Edits to an antibody Fv against an AlpA family phage regulatory protein

The target is an AlpA family phage regulatory protein from Xanthomonadaceae.

Target sequence: MASEKIDLILKMPAVVTITSLSESSIRRGMRNGIFPACKKLGPRAIGWPESAIRAWVAGTAALSAPQGGPPSGSSS

Starting Fv, with its heavy chain (HC) and light chain (LC) each numbered sequentially: VH: EVKLEESGGGLVQPGGSMKLSCVASRFDMEYFDMNWVRQSPEKGLEWVAQIQTEYNDYATHYAESVKGRFTISRDDSKSSVYLQMNNLRAEDTGIYYCTGGQFYNWGQGTLVTVSA VL: DIVMTQAAPSVPVTPGESVSISCRSSKSLVDPDFGSLLYWFLQRPGQSPQLLIYRATFRASGVPDRFSGSGSGTAFTLRISRVEAEDVGVYYCMQSIETPFTFGAGTKLELK

Co-folded model of the target and the binder:
């Protein structure tokens, strides 16, 4: 198993691509709690840990701490 | 290995106060709304309170039965959620669960008994 | 408040059979972007609730594929194929379209 990798920070365009949701749908999902909330990265920048978005897609509680997981069990 | 662990339950007299705590391990709760849900034989599962994330200015929501008596709060730097319960009544008796990650993660619960 | 109704308080089953558990809501649970915000939980004796199905049809990670959810709007079904002994417990539906979030009264799966 490879050593732990840095958990990438995804910006809105990448999240739109990964989830197939529109930006407006993502923002409404965050407001309603159905989608993981973003973090401010700077005055005009927001983002999500890649692990949180992948966990949401996989139907698993978001684990934002990176870990070297097995390929088929990328959840957590 | 995600773990939510509640504490602070016990026996309390009607009209008393109690504070529950929930500590998250290997779960970055700052990205998710957090909730308290209680369970009793009389009412089954009953949602109690929610606190949202910084994205939503930590907005809170409460079941009508607890409004004005209970206060939910969170401290993301300590990976903790709290429920301050005041003016407790017999109908508040139950097992209190902390849950988050869009209801994927649940603690084991802490028992609150309100009895004279 | 949205009332969640599980009409059957218990469902008897023989291991290996398939069963269905129904849940109805007093109001549509449909979100335009995320589908029906309906959850299914299993609570085994002495345990906390375990998420089985989220957004009506999606299986939570780690849940066996013999569990499936269907339905939309106000009528929902949890299907359990080839029931096993460890599936015994109480099944709850819950809505999260609006606060207060509300649960059904539960349906107990019992071995015959």
């Amino acid at each position: 198993m490879a050593s732990e990798k840095i958990d990438l920070i995804l910006k809105m365009p990448a999240v739109v691509t990964i989830t197939s949701l529109s930006e407006s749908s993502i923002r409404r999902g965050m407001r309603n709690g159905i989608f993981p909330a973003c973090k401010k990265l700077g005055p005009r920048a927001i983002g999500w840990p890649e692990s949180a978005i992948r966990a949401w897609v996989a139907g698993t509680a978001a684990l934002s701490a990176p870990q070297g997981g097995p390929p088929s069990g990328s959840s957590s | 290995e995600v773990k939510l662990e509640e504490s602070g339950g016990g026996l309390v007299q009607p009209g008393g106060s109690m504070k529950l705590s929930c500590v998250a391990s290997r779960f970055d709760m700052e990205y998710f709304d957090m909730n308290w849900v209680r369970q009793s034989p009389e009412k089954g599962l009953e949602w109690v309170a929610q606190i949202q994330t910084e994205y939503n200015d930590y907005a809170t929501h409460y079941a009508e039965s607890v409004k004005g008596r209970f206060t939910i709060s969170r401290d993301d730097s300590k990976s903790s959620v709290y429920l301050q319960m005041n003016n407790l009544r017999a109908e508040d008796t139950g097992i209190y669960y902390c849950t988050g990650g869009q209801f994927y993660n649940w603690g084991q619960g802490t028992l609150v008994t309100v009895s004279a | 408040d949205i009332v969640m109704t599980q009409a059957a308080p218990s469902v008897p089953v023989t291991p290996g059979e398939s069963v269905s558990i129904s849940c109805r809501s007093s109001k549509s649970l449909v979100d335009p972007d995320f589908g029906s915000l309906l959850y299914w939980f299993l609570q085994r004796p002495g345990q906390s609730p375990q998420l089985l199905i989220y957004r009506a049809t999606f299986r939570a990670s780690g849940v066996p594929d013999r569990f499936s959810g269907s339905g939309s709007g106000t009528a929902f079904t949890l299907r359990i194929s080839r029931v096993e002994a460890e599936d015994v417990g109480v099944y709850y539906c819950m809505q999260s379209i609006e606060t207060p979030f509300t649960f059904g009264a539960g349906t107990k799966l019992e071995l015959k």

Every gain, loss and unchanged result described here, like every structure, comes from computation rather than measurement.

The first design carries LC D33W+F34T in CDR-L1, and predicted affinity falls far below that of the starting Fv. Originally, LC Asp33 hydrogen-bonds to target Ser25 and forms a salt bridge with Arg28, while LC Phe34 lies against target Leu21, Gly29, Ile34 and Trp56. The edited Fv cannot be placed reliably on the target. Losing both a charge pair and an aromatic cover for a hydrophobic patch is a plausible cause, and the starting Fv is retained.

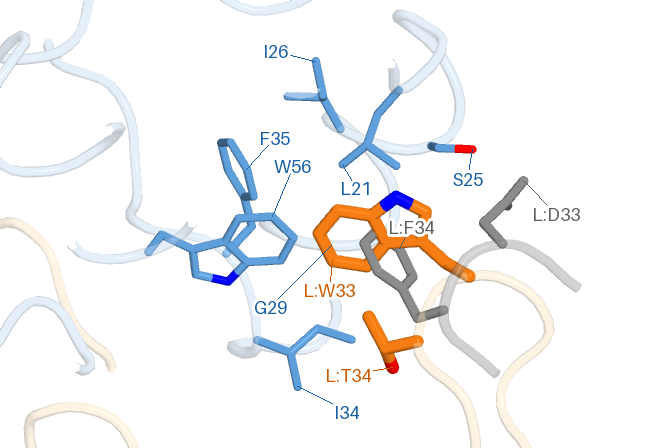
LC D33W+F34T near target Leu21, Ser25, Ile34 and Trp56, with old side chains in gray, new ones in orange and target residues in blue. Each close-up shows one of several predicted models, with close polar atoms joined by dashes; the text counts only contacts that most of the models share.

With LC P32L, also in CDR-L1, predicted affinity is essentially unchanged. The proline only grazes target Arg28, and the leucine finds no lasting partner, so this side chain appears to contribute little. A salt bridge forms elsewhere, between HC Glu54 and target Lys39, without evident benefit. The edit is not kept.

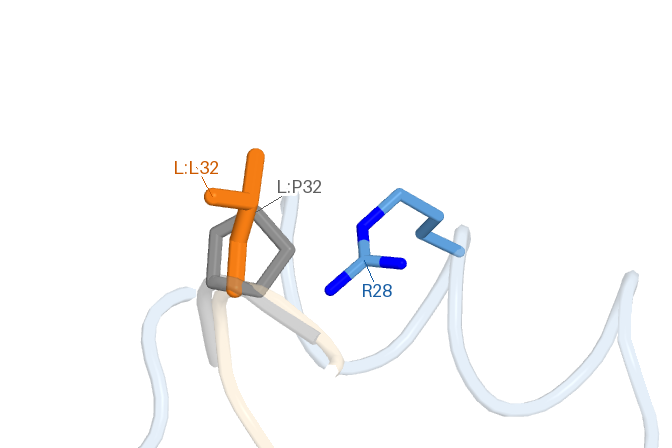
LC P32L beside target Arg28.

The design with HC D33F + LC S96N outperforms the starting Fv in silico. In CDR-H1, HC Asp33 scarcely reaches target Asn32 and Gly33, whereas the phenylalanine rests against both. Glycine leaves its backbone exposed, and a flat ring may suit that surface better than a carboxylate that is costly to remove from water. In CDR-L3, LC Asn96 gains a light touch on target Ile34 that the serine lacked, while LC Tyr54 loses its hydrogen bond to the backbone of target Gly59. Neither edit is tested alone, and both pass into the best design so far.

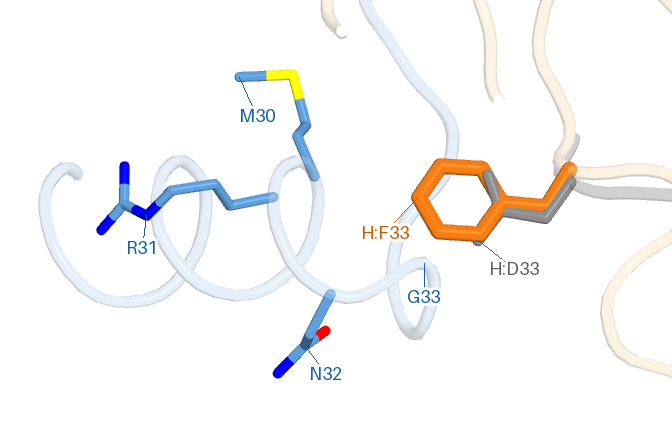
HC D33F with the target stretch from Met30 to Gly33.

Adding HC Y55S + LC D33A makes predicted affinity decrease sharply. HC Tyr55 in CDR-H2 lies against target Met30 and Cys38, but serine only skims Ala37 and Cys38. LC Ala33 can keep neither the hydrogen bond to target Ser25 nor the salt bridge to Arg28, and HC Asn56 loses its bond to the backbone of target Met30. LC Asp31 picks up target Arg28, apparently too little compensation for trimming two contact sites. Both edits are dropped.

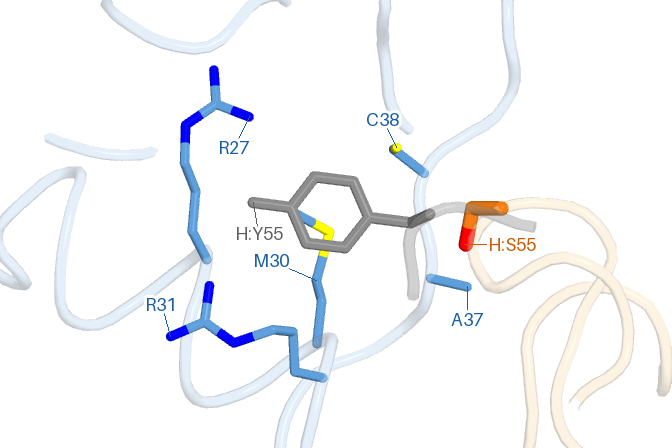
HC Y55S near target Met30, Ala37 and Cys38.

By the model, HC D28N+F33S+Y104N is much less likely to bind than the best design so far. HC Ser33 retains only a faint contact with target Gly33. In CDR-H3, HC Asn104 merely brushes target Gly59, Thr60 and Ala61, which the tyrosine covered, and HC Asn28 gives up marginal contacts with target Leu63 and Ser64. Small polar groups probably cannot replace the broad faces of two rings, although the three effects cannot be separated. None of the edits is kept.

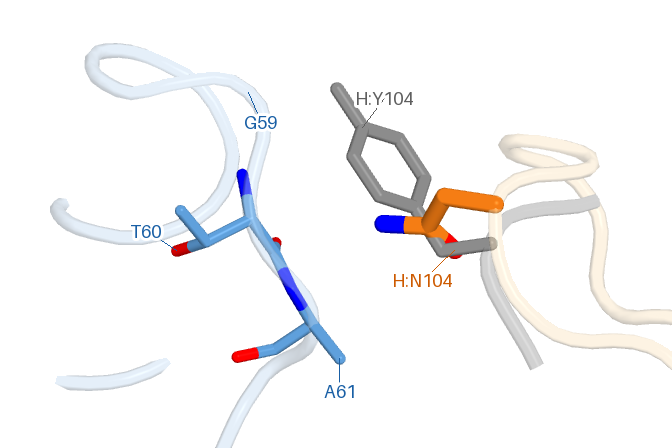
HC Y104N alongside target Gly59, Thr60 and Ala61.

The combination HC F33W + LC Y39L underperforms in silico and is set aside. The tryptophan preserves the contacts with target Asn32 and Gly33 and extends to Arg31, but the hydrogen bond from HC Asn56 to target Met30 disappears. In CDR-L1, LC Leu39 loses the tyrosine's slight contact with target Ile34. The larger ring may disturb its neighbours, or the tyrosine may help support the binding site. Wider contact does not by itself make a better design.

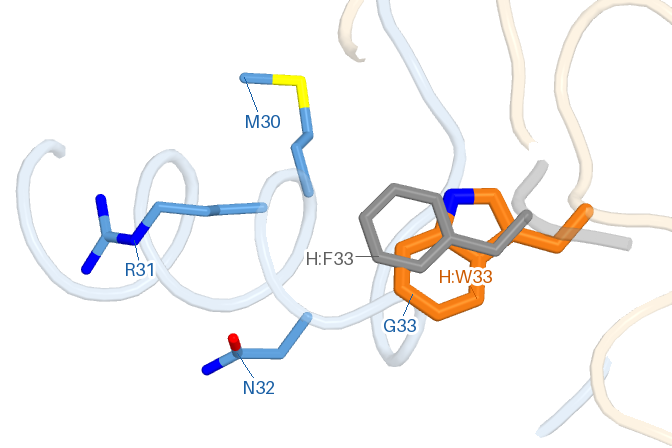
HC F33W near target Arg31, Asn32 and Gly33.

Predicted affinity holds about level with HC D28N+Q102I. HC Gln102 in CDR-H3 hydrogen-bonds to the backbone of target Ile34, and isoleucine replaces that bond with nonpolar contact to Ile34 and Phe35, possibly an even exchange. HC Asn28 trades one set of glancing contacts for another, and HC Glu54 again pairs with target Lys39. The best design so far stays as it is.

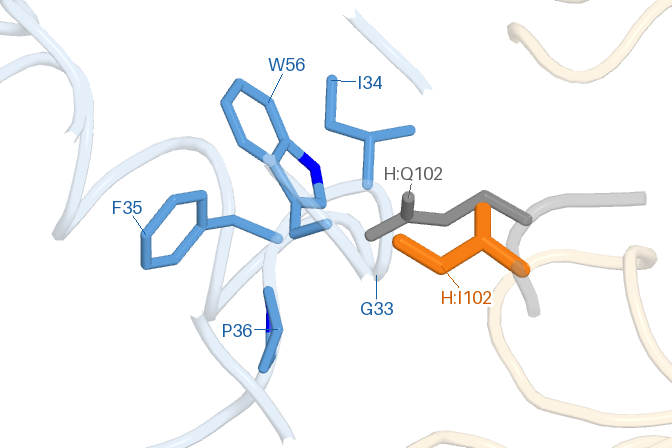
HC Q102I near target Ile34, Phe35 and Trp56.

When HC Q102A is made alone, predicted affinity falls. Alanine cannot form the side-chain hydrogen bond to target Ile34 and only just reaches Gly33. Together with the isoleucine result, this suggests that the position can give up its polar bond if enough side chain remains to make close contact instead. The glutamine is retained.

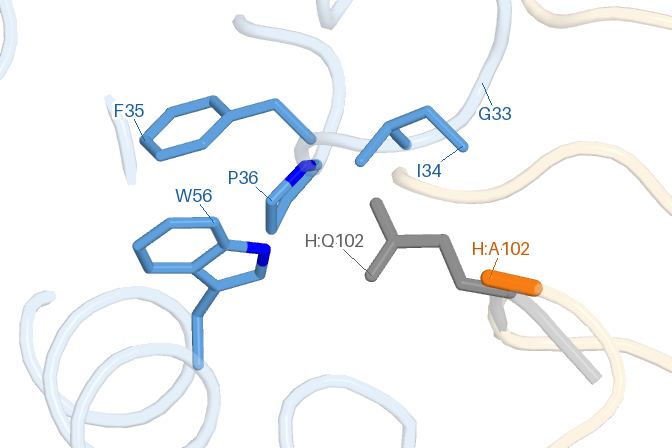
HC Q102A near target Gly33, Ile34 and Phe35.

The design carrying HC E30L+Y55S + LC R55I underperforms by a wide margin in silico. Beforehand, HC Glu30 is in marginal contact with target Lys39, as is LC Arg55 of CDR-L2 with target Ile34 and Trp56. HC Tyr55 makes the substantial contact, against target Met30 and Cys38. No dependable arrangement emerges for the new complex, so the loss of that ring is only a suspected cause. All three edits are discarded.

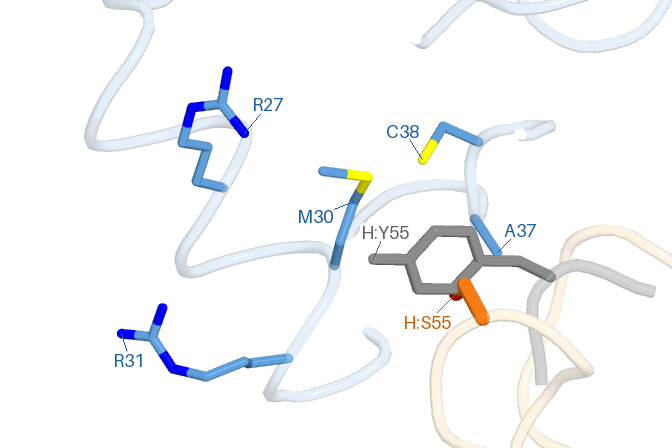
HC Y55S with target Arg27, Met30, Arg31, Ala37 and Cys38.

With HC Y31F+Q102I, the Fv is less likely to bind, by the model, and neither edit is kept. HC Phe31 in CDR-H1 preserves the tyrosine's backbone hydrogen bond to target Ala37 and its contacts with Lys39 and Pro49. HC Ile102 again exchanges a hydrogen bond for contact with target Ile34 and Phe35, while HC Asn56 loses its bond to target Met30. Since the isoleucine was tolerated earlier, suspicion falls on the missing hydroxyl, but the contacts at HC position 31 offer no explanation.

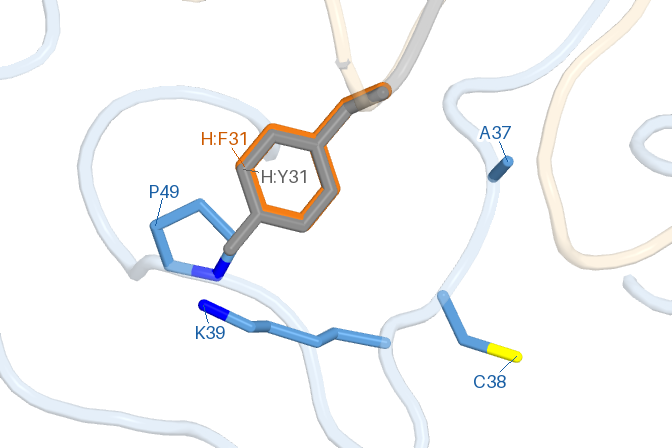
HC Y31F near target Ala37, Lys39 and Pro49.

HC R26K in CDR-H1 performs on a par with the best design so far in silico. The arginine shares a backbone hydrogen bond with target Ser64 and also bonds to the backbone of Pro66, whereas lysine only grazes Leu63. These bonds to the target's possibly flexible tail therefore seem to count for little. The arginine stays.

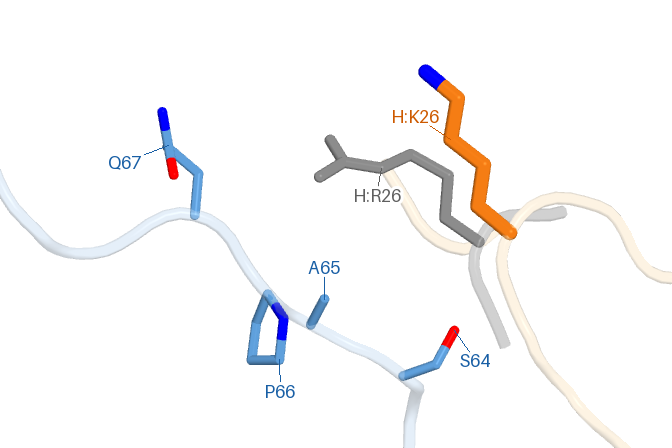
HC R26K beside the target segment from Ser64 to Gln67.

Predicted affinity decreases steeply with HC F33Y. The phenylalanine sits against target Asn32 and Gly33, and with tyrosine the model finds no convincing binding geometry. The only chemical difference is a hydroxyl, which may lack room or a hydrogen-bonding partner. Size alone is an unlikely explanation, because the design with the larger tryptophan suffered less. Phenylalanine is retained.

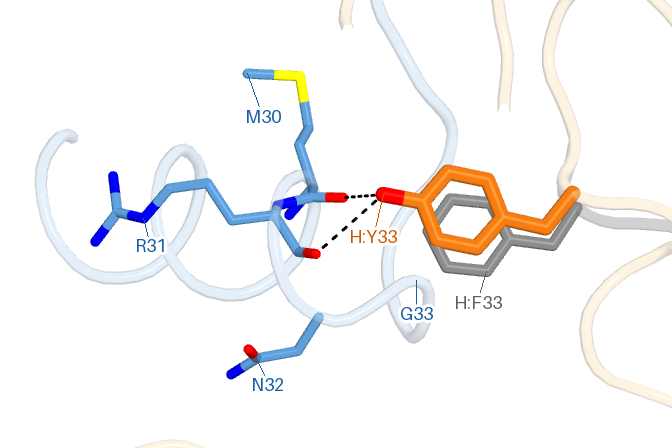
HC F33Y with target Met30, Arg31, Asn32 and Gly33.

HC F33M + LC D33Q+A60H leaves the Fv far less likely to bind, by the model. The edits remove the ring on target Asn32 and Gly33, neutralize the partner of target Arg28, and enlarge a CDR-L2 residue at the edge of target Gly59. Any of these could contribute, and the new complex is too uncertain to show which. None is carried forward.

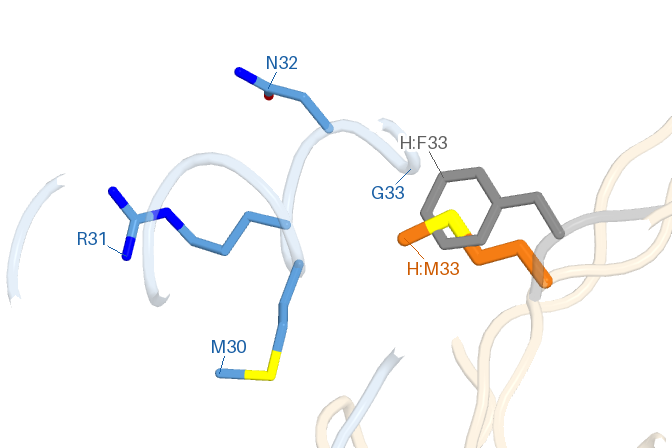
HC F33M near target Asn32 and Gly33.

The single edit HC Y55G underperforms in silico. Contact with target Met30 and Cys38 vanishes along with the side chain, and neighbouring HC Asn56 loses its hydrogen bond to the Met30 backbone. Here the cost belongs to this position alone, although it may reflect a more flexible loop as well as the missing ring. The tyrosine remains.

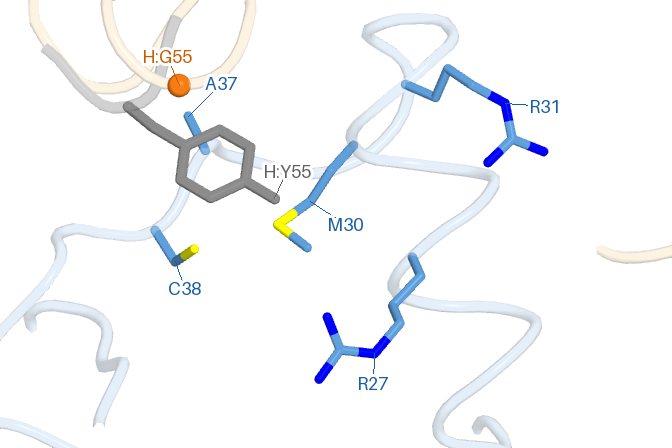
HC Y55G near target Met30 and Cys38.

With HC F32Y in CDR-H1, predicted affinity rises. The phenylalanine contacts target Pro36 and Ala62, and the tyrosine keeps only Pro36, with no new hydrogen bond to the target. Aromatic rings pair well with proline, and a hydroxyl might suit a partly exposed ring edge, but the contacts do not account for the gain. The edit joins the best design so far.

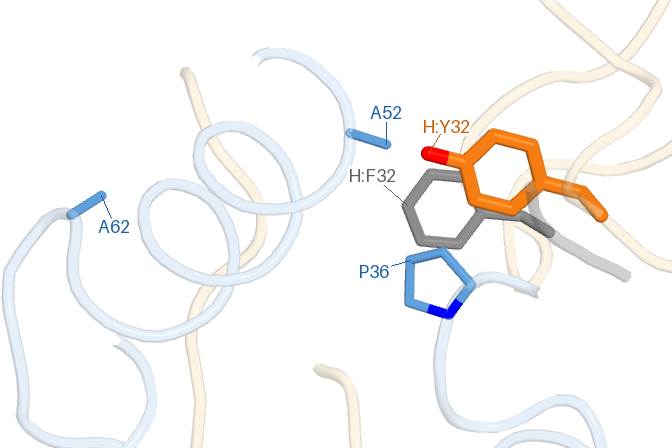
HC F32Y among target Pro36, Ala52 and Ala62.

On that background, HC Y55F + LC F34I brings a large decrease in predicted affinity. HC Phe55 still lies against target Met30 and Cys38 and adds Ile46. LC Ile34, however, holds only target Ile34, giving up Leu21, Gly29 and Trp56. The Fv shifts on the target, and HC Asn56 loses its bond to target Met30. A short branched chain probably cannot span the patch that the ring covered, though the lost HC hydroxyl may also matter. Both edits are dropped.

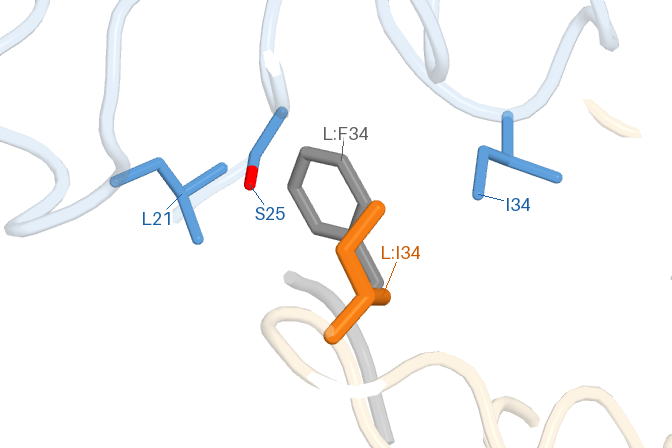
LC F34I near target Leu21, Ser25 and Ile34, with the previous binder superimposed on the new pose.

Predicted affinity increases with HC Q102L+Y104F + LC D31N, and all three edits are kept. HC Leu102 stays against target Ile34 without the glutamine's hydrogen bond. HC Phe104 lies along target Gly59, Thr60 and Ala61, whereas the tyrosine in the preceding best design only brushes Gly59. LC Asn31, like the aspartate before it, makes slight contact with target Asn32. A better nonpolar fit of CDR-H3 is a reasonable interpretation, but no one edit can be given the credit.

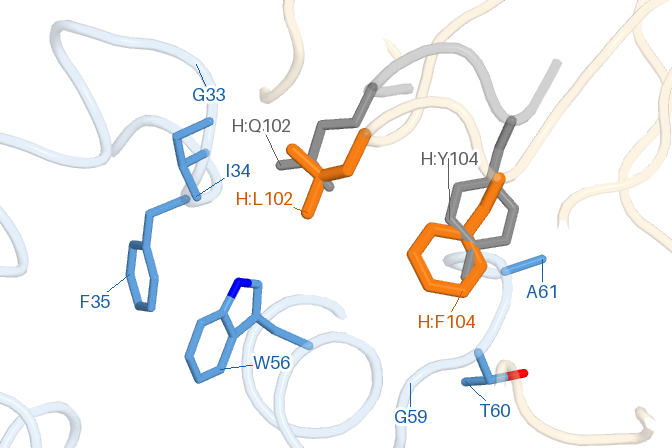
HC Q102L+Y104F near target Ile34, Trp56, Gly59, Thr60 and Ala61.

The best design overall carries HC F32Y+D33F+Q102L+Y104F + LC D31N+S96N. It far outperforms the starting Fv in silico, and its interface is modelled with confidence.

Final sequence: VH: EVKLEESGGGLVQPGGSMKLSCVASRFDMEYYFMNWVRQSPEKGLEWVAQIQTEYNDYATHYAESVKGRFTISRDDSKSSVYLQMNNLRAEDTGIYYCTGGLFFNWGQGTLVTVSA VL: DIVMTQAAPSVPVTPGESVSISCRSSKSLVNPDFGSLLYWFLQRPGQSPQLLIYRATFRASGVPDRFSGSGSGTAFTLRISRVEAEDVGVYYCMQNIETPFTFGAGTKLELK

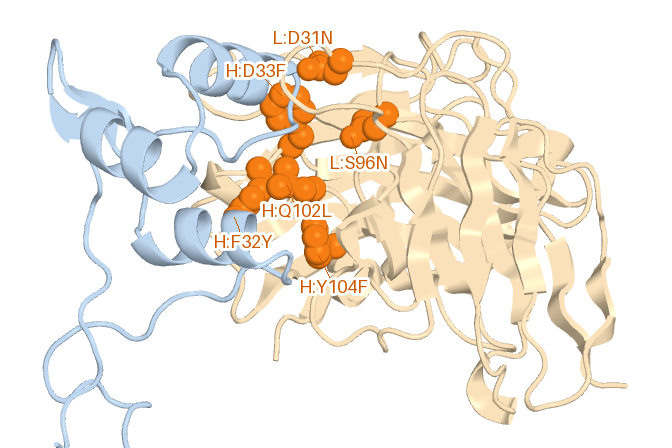
The whole final complex, with the target in pale blue, the binder in pale orange and side chains that differ from the start as orange spheres.

Against this target, the predictions favor aromatic rings laid over nonpolar side chains and exposed backbone. These are HC Phe33 on target Asn32 and Gly33, HC Tyr32 on target Pro36, HC Tyr31 on target Lys39 and Pro49, HC Tyr55 on target Met30 and Cys38, and LC Phe34 across target Leu21, Gly29, Ile34 and Trp56. In CDR-H3 they favor a side chain at HC 102 long enough to reach target Ile34 and a ring at HC 104 along target Gly59 to Ala61, with leucine and phenylalanine supported as part of a combination. The polar contacts to preserve appear to be LC Asp33 with target Ser25 and Arg28, and HC Asn56 with the backbone of target Met30, although neither is tested alone.

The predictions disfavor cutting HC 55 or HC 102 down to a very small residue, and every design that replaces HC Phe33, LC Asp33 or LC Phe34 fares worse. Even a hydroxyl has to be judged site by site, since the model favors it at HC 32 and strongly disfavors it one residue along, at HC 33.